# Nanobody variants against a Bacillaceae GNAT acetyltransferase

The target is an acetyltransferase (GNAT) family protein from Bacillaceae, or possibly one domain of it.

Target sequence: MITITPVKEQTKEDYDSFFKQEQDKEKLFNETWVQEHGYFLELDGQQLGFFVLYPINDKKVWLRRLVMSEQTNPALLIMVFDWISEKAKAQKFKELYVHVQDSSTSPLLEMNRFNETYEPPVHDPKDVDWFMKEL

Starting nanobody: EVQLVESGGGLVQPGGSLTLSCAASGFTSRIILMAWYRQAPGKKRELVAGIIGDTYTKYMDSVKGRFTISRDNAKNSVYLQMNSLRAEDTAVYYCAATTLSPIFPSYWGQGTLVTVSS

Here is the predicted structure of the unmutated complex.
């Protein structure tokens, strides 16, 4: 059974058990956008991952962060994108955006039905490539 | 150092076959996805085939039924079996790999040229 739980409903200890790097844990946990828009993703009571659906406006949402447990079966990544898309759709968004560094293409996103878009939906970060999917 | 090294390109006649190979080395994070892209002169690089794990595959429409992607996780290698080659398959083929964290970093090889000509 898939469960999606807001970060703000978790303790810091629950959140820390998901991240290995101490510096990244402190920076990420302290971000307002993580507290307001972050979610843990669980399968059968085990934490699979963490993601942030950051609202841009009433139509557009940004998958601003996605972190998966290192032990996650890679084949689940297709399903994870579907579950995130359904969560965004349930929140009434029409367009899901994600950015990538260092490349004009992204195999994982293209295999998950994202298409490259050349109009950035937000001002920052700069010098990244954007992908979007209609919900 | 992270490296992706393609091999197997060359000149082949229409209707012929080639197998491309890509070996990955120097990765400290688990490679979750490997893919083949191609770029023909004057065109944008496009996804040809991808494999997540060792089972989930996706192909561009024009190569379905002719190309097969496969992966050897023990060797961190990906292969592209190309059959029934056509002139429009002429391109530089690039290997790509994606690791799990932080947000889908992708790594690219130098490319291997495939020429399909009479």
């Amino acid at each position: 059974m898939i469960t999606i739980t807001p970060v703000k409903e978790q303790t810091k200890e629950d959140y820390d058990s998901f991240f290995k790097q101490e510096q990244d844990k402190e920076k990420l946990f302290n971000e307002t956008w993580v507290q307001e828009h972050g979610y843990f993703l669980e399968l059968d009571g085990q934490q699979l991952g963490f993601f942030v659906l950051y609202p841009i406006n009433d139509k557009k949402v940004w998958l601003r962060r996605l972190v998966m447990s290192e032990q996650t079966n890679p084949a689940l990544l297709i399903m994870v994108f579907d579950w995130i898309s359904e969560k965004a759709k349930a929140q009434k968004f029409k367009e899901l955006y994600v950015h990538v560094q260092d490349s004009s293409t992204s195999p994982l996103l293209e295999m998950n039905r994202f298409n490259e878009t050349y109009e950035p939906p937000v001002h920052d970060p700069k010098d990244v490539d954007w992908f979007m999917k209609e919900l | 150092e992270v490296q992706l090294v393609e091999s197997g390109g060359g000149l082949v006649q229409p209707g012929g076959s080639l197998t491309l190979s890509c070996a990955a080395s120097g990765f400290t994070s688990r490679i979750i996805l490997m893919a083949w892209y191609r770029q023909a002169p004057g065109k944008k690089r496009e996804l040809v085939a991808g494999i997540i794990g060792d089972t989930y595959t996706k192909y561009m429409d024009s190569v379905k039924g002719r190309f097969t992607i496969s992966r050897d996780n023990a060797k961190n290698s990906v292969y592209l079996q190309m059959n029934s080659l056509r002139a429009e398959d002429t391109a530089v083929y690039y290997c790509a790999a994606t690791t799990l964290s932080p947000i889908f970093p992708s790594y690219w090889g130098q490319g291997t040229l495939v020429t399909v000509s009479s």

The site is largely hydrophobic. Target helices supply Pro74, Leu77, Ile78, Pro107, Leu108 and Met111, strands add Leu66 and Met68, and loops carry polar residues such as Glu70, Thr72, Ser103 and Thr105. The starting nanobody meets this surface with all three CDRs and part of its framework.

Residues are numbered sequentially along each chain, not by an antibody scheme. Each variant is built on and compared with the parent, the best design up to that point. All structures and outcomes here are computed predictions, and none has been tested by experiment.

## Arg30 to Val

Replacing Arg30 of CDR1 with Val makes no real difference to the calculation, and the parent stays. Arg30 rests against target Pro74, whereas Val has no lasting contact, and binder Leu100 also leaves target Glu70. Neither contact seems decisive here.

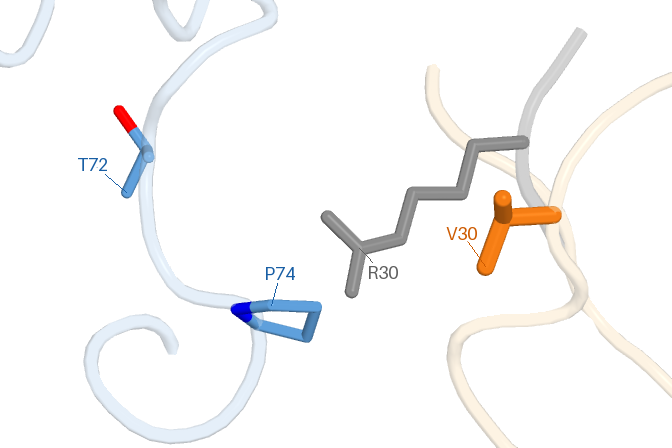
Arg30 to Val, with the old side chain in gray, the new one in orange and target Thr72 and Pro74 in blue. Dashes in these pictures mark polar contacts in a single prediction; the text follows the consensus of the predictions, so the two can differ.

## Tyr56 to Phe and Ser106 to Phe

Tyr56 to Phe in CDR2, combined with Ser106 to Phe in CDR3, is strongly disfavored. In the parent, Tyr56 lies on target Ile78 and Met111, and binder Ser106 grazes target Pro107. The variant cannot be placed reliably on the target, and the effects of its replacements cannot be separated.

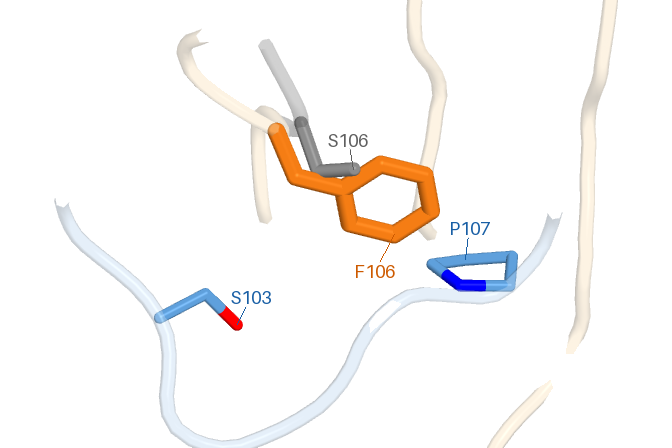
Ser106 to Phe, overlaid on the parent's pose, with target Ser103 and Pro107.

## Ser106 to Lys

The calculation disfavors binder Ser106 to Lys. Serine's light touch on target Pro107 gives way to a complex of uncertain geometry. A long, charged side chain may be hard to accommodate beside the proline.

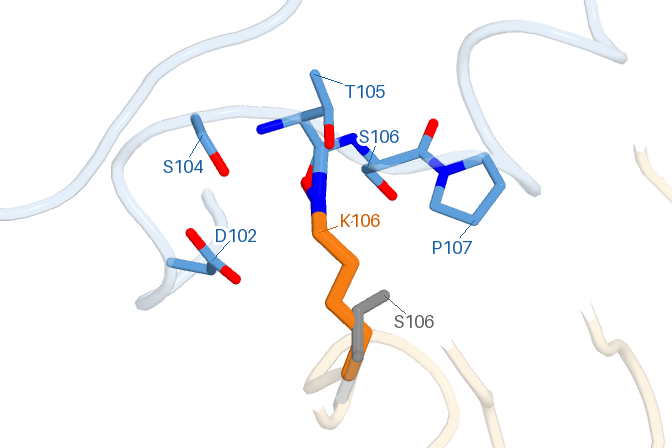
Binder Ser106 to Lys, with target Asp102, Ser104, Thr105 and Pro107.

## Thr98 to Val

Thr98 to Val in CDR3 comes out about level with the parent and is not kept. Exchanging a hydroxyl for a methyl turns a marginal contact with target Pro107 into proper packing, apparently too small a gain to matter alone.

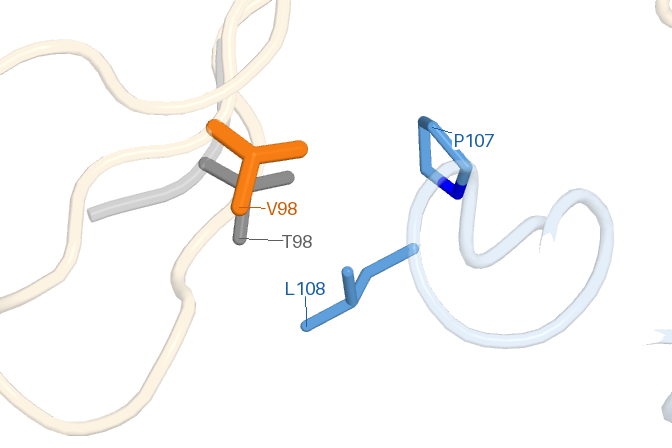
Thr98 to Val, with target Pro107 and Leu108.

## Lys58 to Arg

Lys58 to Arg in CDR2 is favored by the calculation, and this variant becomes the parent. Lys58 simply leans on target Met111. Arg keeps that contact, hydrogen bonds to the Met111 backbone and lies against target Arg113. Its flat guanidinium group is good at both hydrogen bonding and stacking, which may outweigh the closeness of like charges.

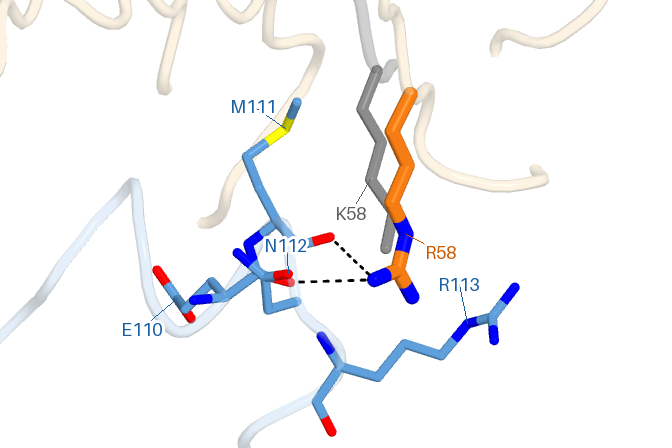
Lys58 to Arg, with target Glu110, Met111, Asn112 and Arg113.

## Leu100 to Met

The calculation favors Leu100 to Met in CDR3, which is carried forward. Leu100 contacts target Met68 and Glu70, while Met contacts Glu70 and Thr72. An unbranched, flexible side chain may follow this target loop more easily.

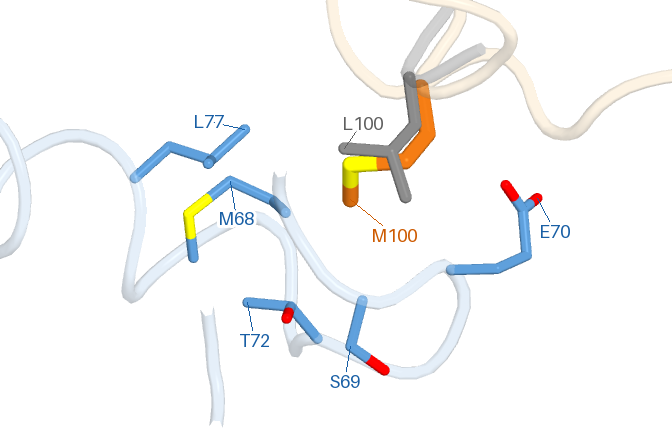
Leu100 to Met, with target Met68, Glu70, Thr72 and Leu77.

## Ser106 to His

Binder Ser106 to His is disfavored. Serine packs against target Pro107 in this parent, and His does so too while adding a hydrogen bond to the backbone of target Thr105. Framework Trp108, however, loses its contact with Pro107. Making room for the ring may cost more than the new bond returns.

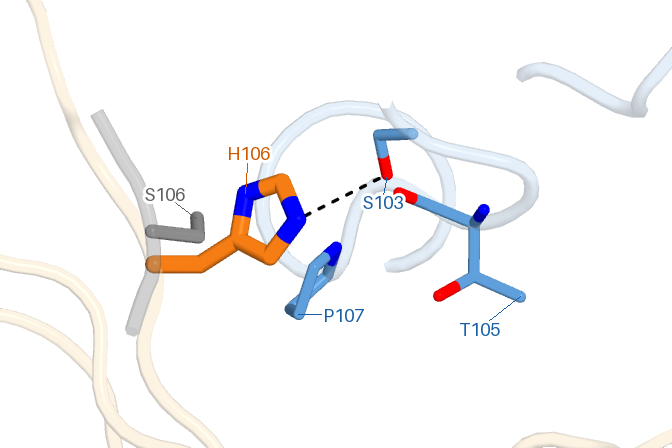
Ser106 to His, with target Ser103, Thr105 and Pro107.

## Leu33 to Met

Leu33 to Met in CDR1 is heavily disfavored by the calculation. Both side chains sit against target Pro107, Leu108 and Met111, so the contacts do not explain the result. Leucine's branched shape may simply fit better.

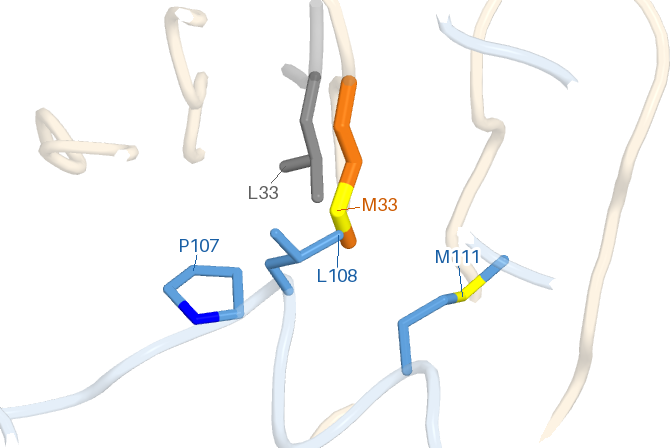
Leu33 to Met, with target Pro107, Leu108 and Met111.

## Ser29 to Met, Gly50 to Glu and Ser106 to Tyr

Together, Ser29 to Met, Gly50 to Glu and Ser106 to Tyr are disfavored by a wide margin. In the parent, Ser29 brushes target Glu70, Gly50 brushes target Met111, and binder Ser106 rests on target Pro107. The variant yields no dependable binding geometry. Each replacement enlarges a small residue, so crowding is plausible, but none can be singled out.

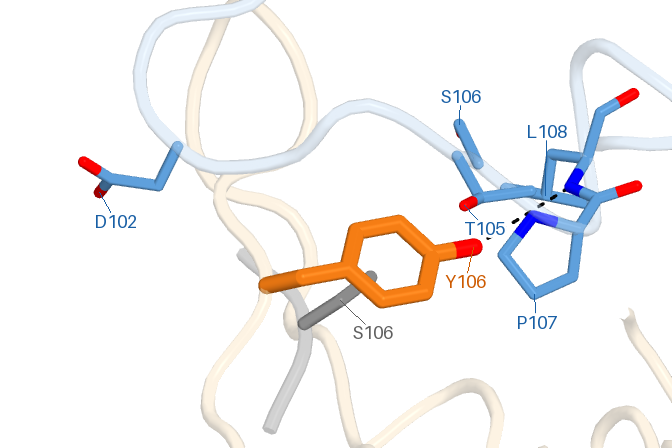
Binder Ser106 to Tyr, with target Asp102, Thr105, Pro107 and Leu108.

## Arg30 to Gln and Ile103 to Leu

The pairing of Arg30 to Gln with Ile103 to Leu is favored, and both pass into the parent. Arg30 by now hydrogen bonds to the backbone of target Glu70 and Thr72 as well as touching Pro74. Gln preserves all of this and adds a bond from its own backbone to Glu70. In CDR3, Ile103 hardly reaches target Leu66, whereas Leu settles among Leu66, Leu77 and Leu108.

Neighboring binder residues adjust. Ser29 takes over from Ser101 in bonding to target Glu70, and Met100 picks up target Met68 and Leu77 as Phe104 releases them. The gain could come from the polar contacts, the hydrophobic packing or both.

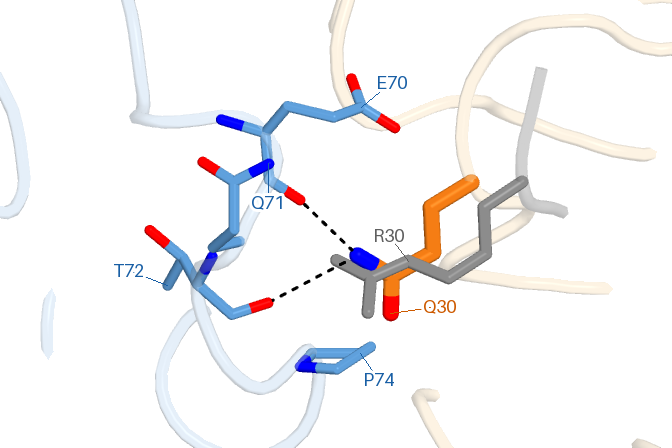
Arg30 to Gln, with target Glu70, Gln71, Thr72 and Pro74.

## Ile32 to Val, Thr98 to Val and Ser106 to Gln

A variant with Ile32 to Val, Thr98 to Val and Ser106 to Gln is favored by the calculation and becomes the parent. Val32 retains isoleucine's contacts with target Pro74 and Leu77. Val98 packs against target Pro107, where Thr only skims Pro107 and Leu108. Gln106 keeps serine's contact with Pro107 and adds hydrogen bonds to target Ser103 and the Thr105 backbone.

Elsewhere, framework Lys44 gains a salt bridge to target Glu116, binder Met100 trades target Leu77 for Pro74, and binder Phe104 loses target Phe81 and Val100. The glutamine's bonds are a plausible contributor, and Val98 alone is neutral in the starting design, but this variant isolates no replacement.

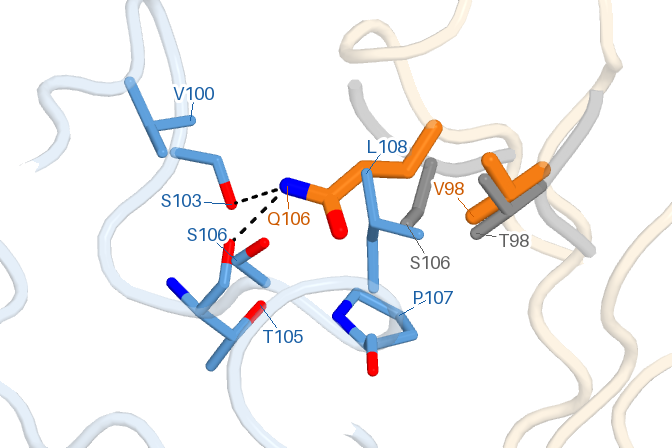
Binder Ser106 to Gln and Thr98 to Val, with target Ser103, Thr105, Pro107 and Leu108.

## Tyr56 to Ala

The calculation is indifferent to Tyr56 to Ala, so Tyr stays. The ring covers target Ile78 and Met111, which Ala scarcely reaches. That packing seems to contribute less than its appearance suggests.

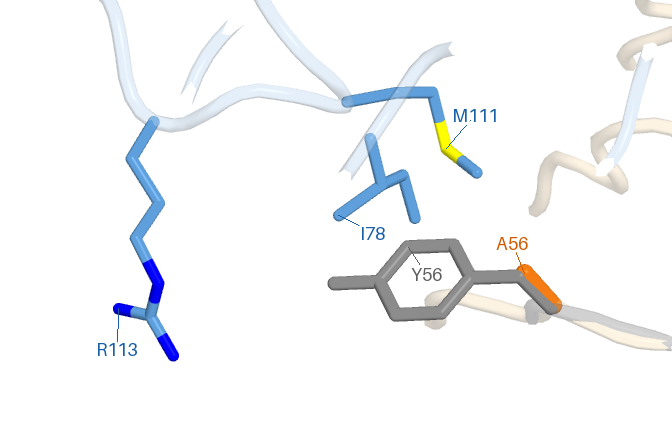
Tyr56 to Ala, with target Ile78, Met111 and Arg113.

## Thr57 to Trp, Leu103 to Met and Gln106 to His

Combining Thr57 to Trp, Leu103 to Met and Gln106 to His is strongly disfavored. Position 57 only grazes target Met111 with either side chain. Met103 gives up leucine's hold on target Leu66, Leu77 and Leu108. His106 stays on target Pro107 but lacks glutamine's hydrogen bonds, and the salt bridge from binder Lys44 to target Glu116 disappears. Any of these losses may contribute.

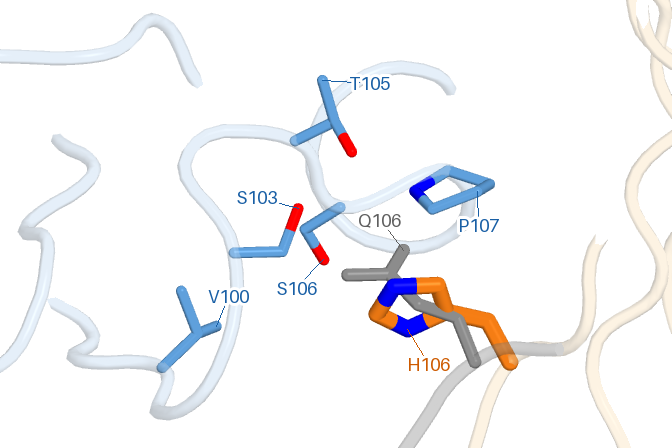
Gln106 to His, with target Ser103, Thr105 and Pro107.

## Gly53 to Ala

Gly53 to Ala in CDR2 is neither favored nor disfavored, and the parent is retained. Gly makes only faint contact with target Pro74, while Ala packs against Pro74 and Ala75. Binder Tyr56 also gains a hydrogen bond to target Arg113. The contacts do not show why these additions bring no benefit.

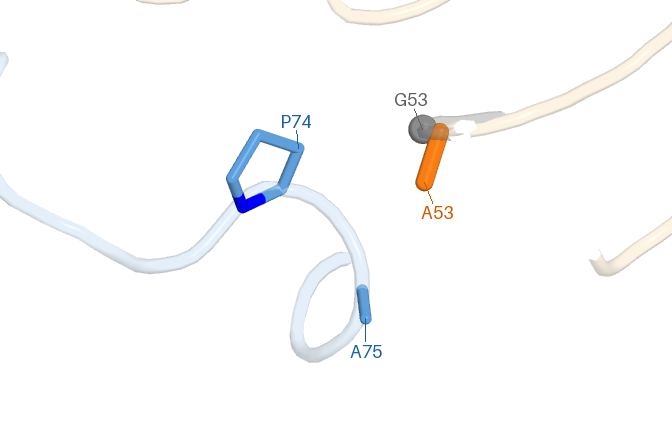
Gly53 to Ala, with target Pro74 and Ala75.

## Met100 to Ser

The calculation sharply disfavors Met100 to Ser. Methionine spans target Met68, Glu70, Thr72 and Pro74, while serine offers only a hydrogen bond to Glu70. Binder Gln30 loses its backbone bond to Glu70 and its bond to Thr72, and binder Leu103 leaves target Leu66. New packing by binder Phe104 and Trp108 evidently does not compensate. The long nonpolar side chain probably both covers the target loop and supports its own neighbors.

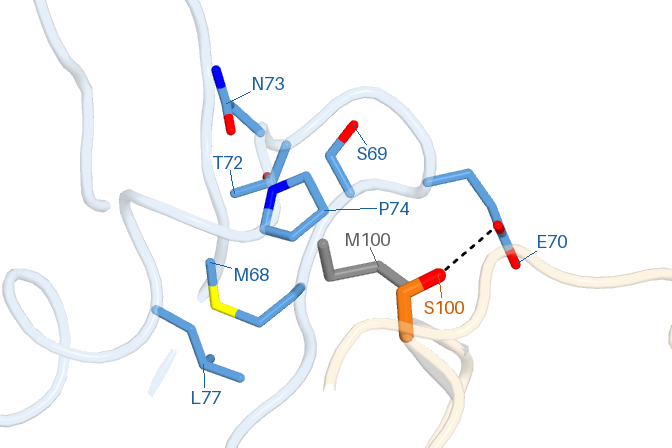
Met100 to Ser, with target Met68, Glu70, Thr72 and Pro74.

## Gln106 to Trp

Gln106 to Trp is greatly disfavored. Glutamine bonds to target Ser103 and Thr105 and rests on Pro107, whereas the Trp variant has no trustworthy placement. The bulky indole probably cannot fit this space or reproduce the amide's bonds.

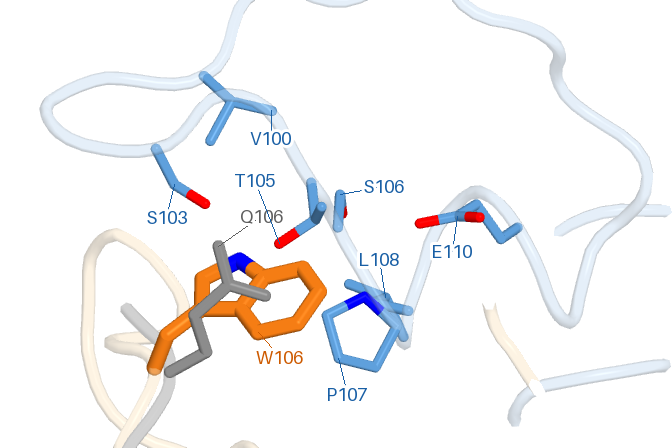
Gln106 to Trp, overlaid on the parent's pose, with target Ser103, Thr105, Pro107 and Glu110.

## The final design and what the target wants

The best design overall is the variant that introduces Val32, Val98 and Gln106, and it inherits Gln30, Arg58, Met100 and Leu103. The calculation strongly favors it over the starting nanobody, and its interface is predicted with confidence.

Final sequence: EVQLVESGGGLVQPGGSLTLSCAASGFTSQIVLMAWYRQAPGKKRELVAGIIGDTYTRYMDSVKGRFTISRDNAKNSVYLQMNSLRAEDTAVYYCAAVTMSPLFPQYWGQGTLVTVSS

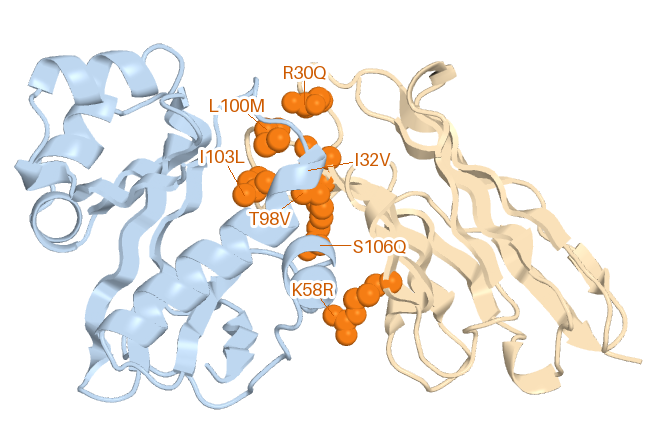
The final complex, with the target in pale blue, the binder in pale orange and side chains that differ from the start as orange spheres.

The predictions favor a binder with closely fitted hydrophobic side chains: Leu33 on target Pro107, Leu108 and Met111, Met100 along the target stretch from Met68 to Pro74, and Leu103 and Phe104 against the target's cluster of leucines. Shape appears to matter as much as hydrophobicity, since Leu to Met is favored at binder position 100 and strongly disfavored at 33.

Around this core, the favored designs use long polar side chains that reach the target backbone: Gln30 to Glu70 and Thr72, Arg58 to Glu110 in the final model, and Gln106 to Thr105. Of these, only Arg58 is shown to help on its own. The single replacements tried at binder positions 30, 53, 56 and 98 change little, even when contacts are gained or lost.

The predictions argue against Met at binder position 33, a small polar residue such as Ser at 100, and Lys or a ring at 106, where every variant carrying one is disfavored.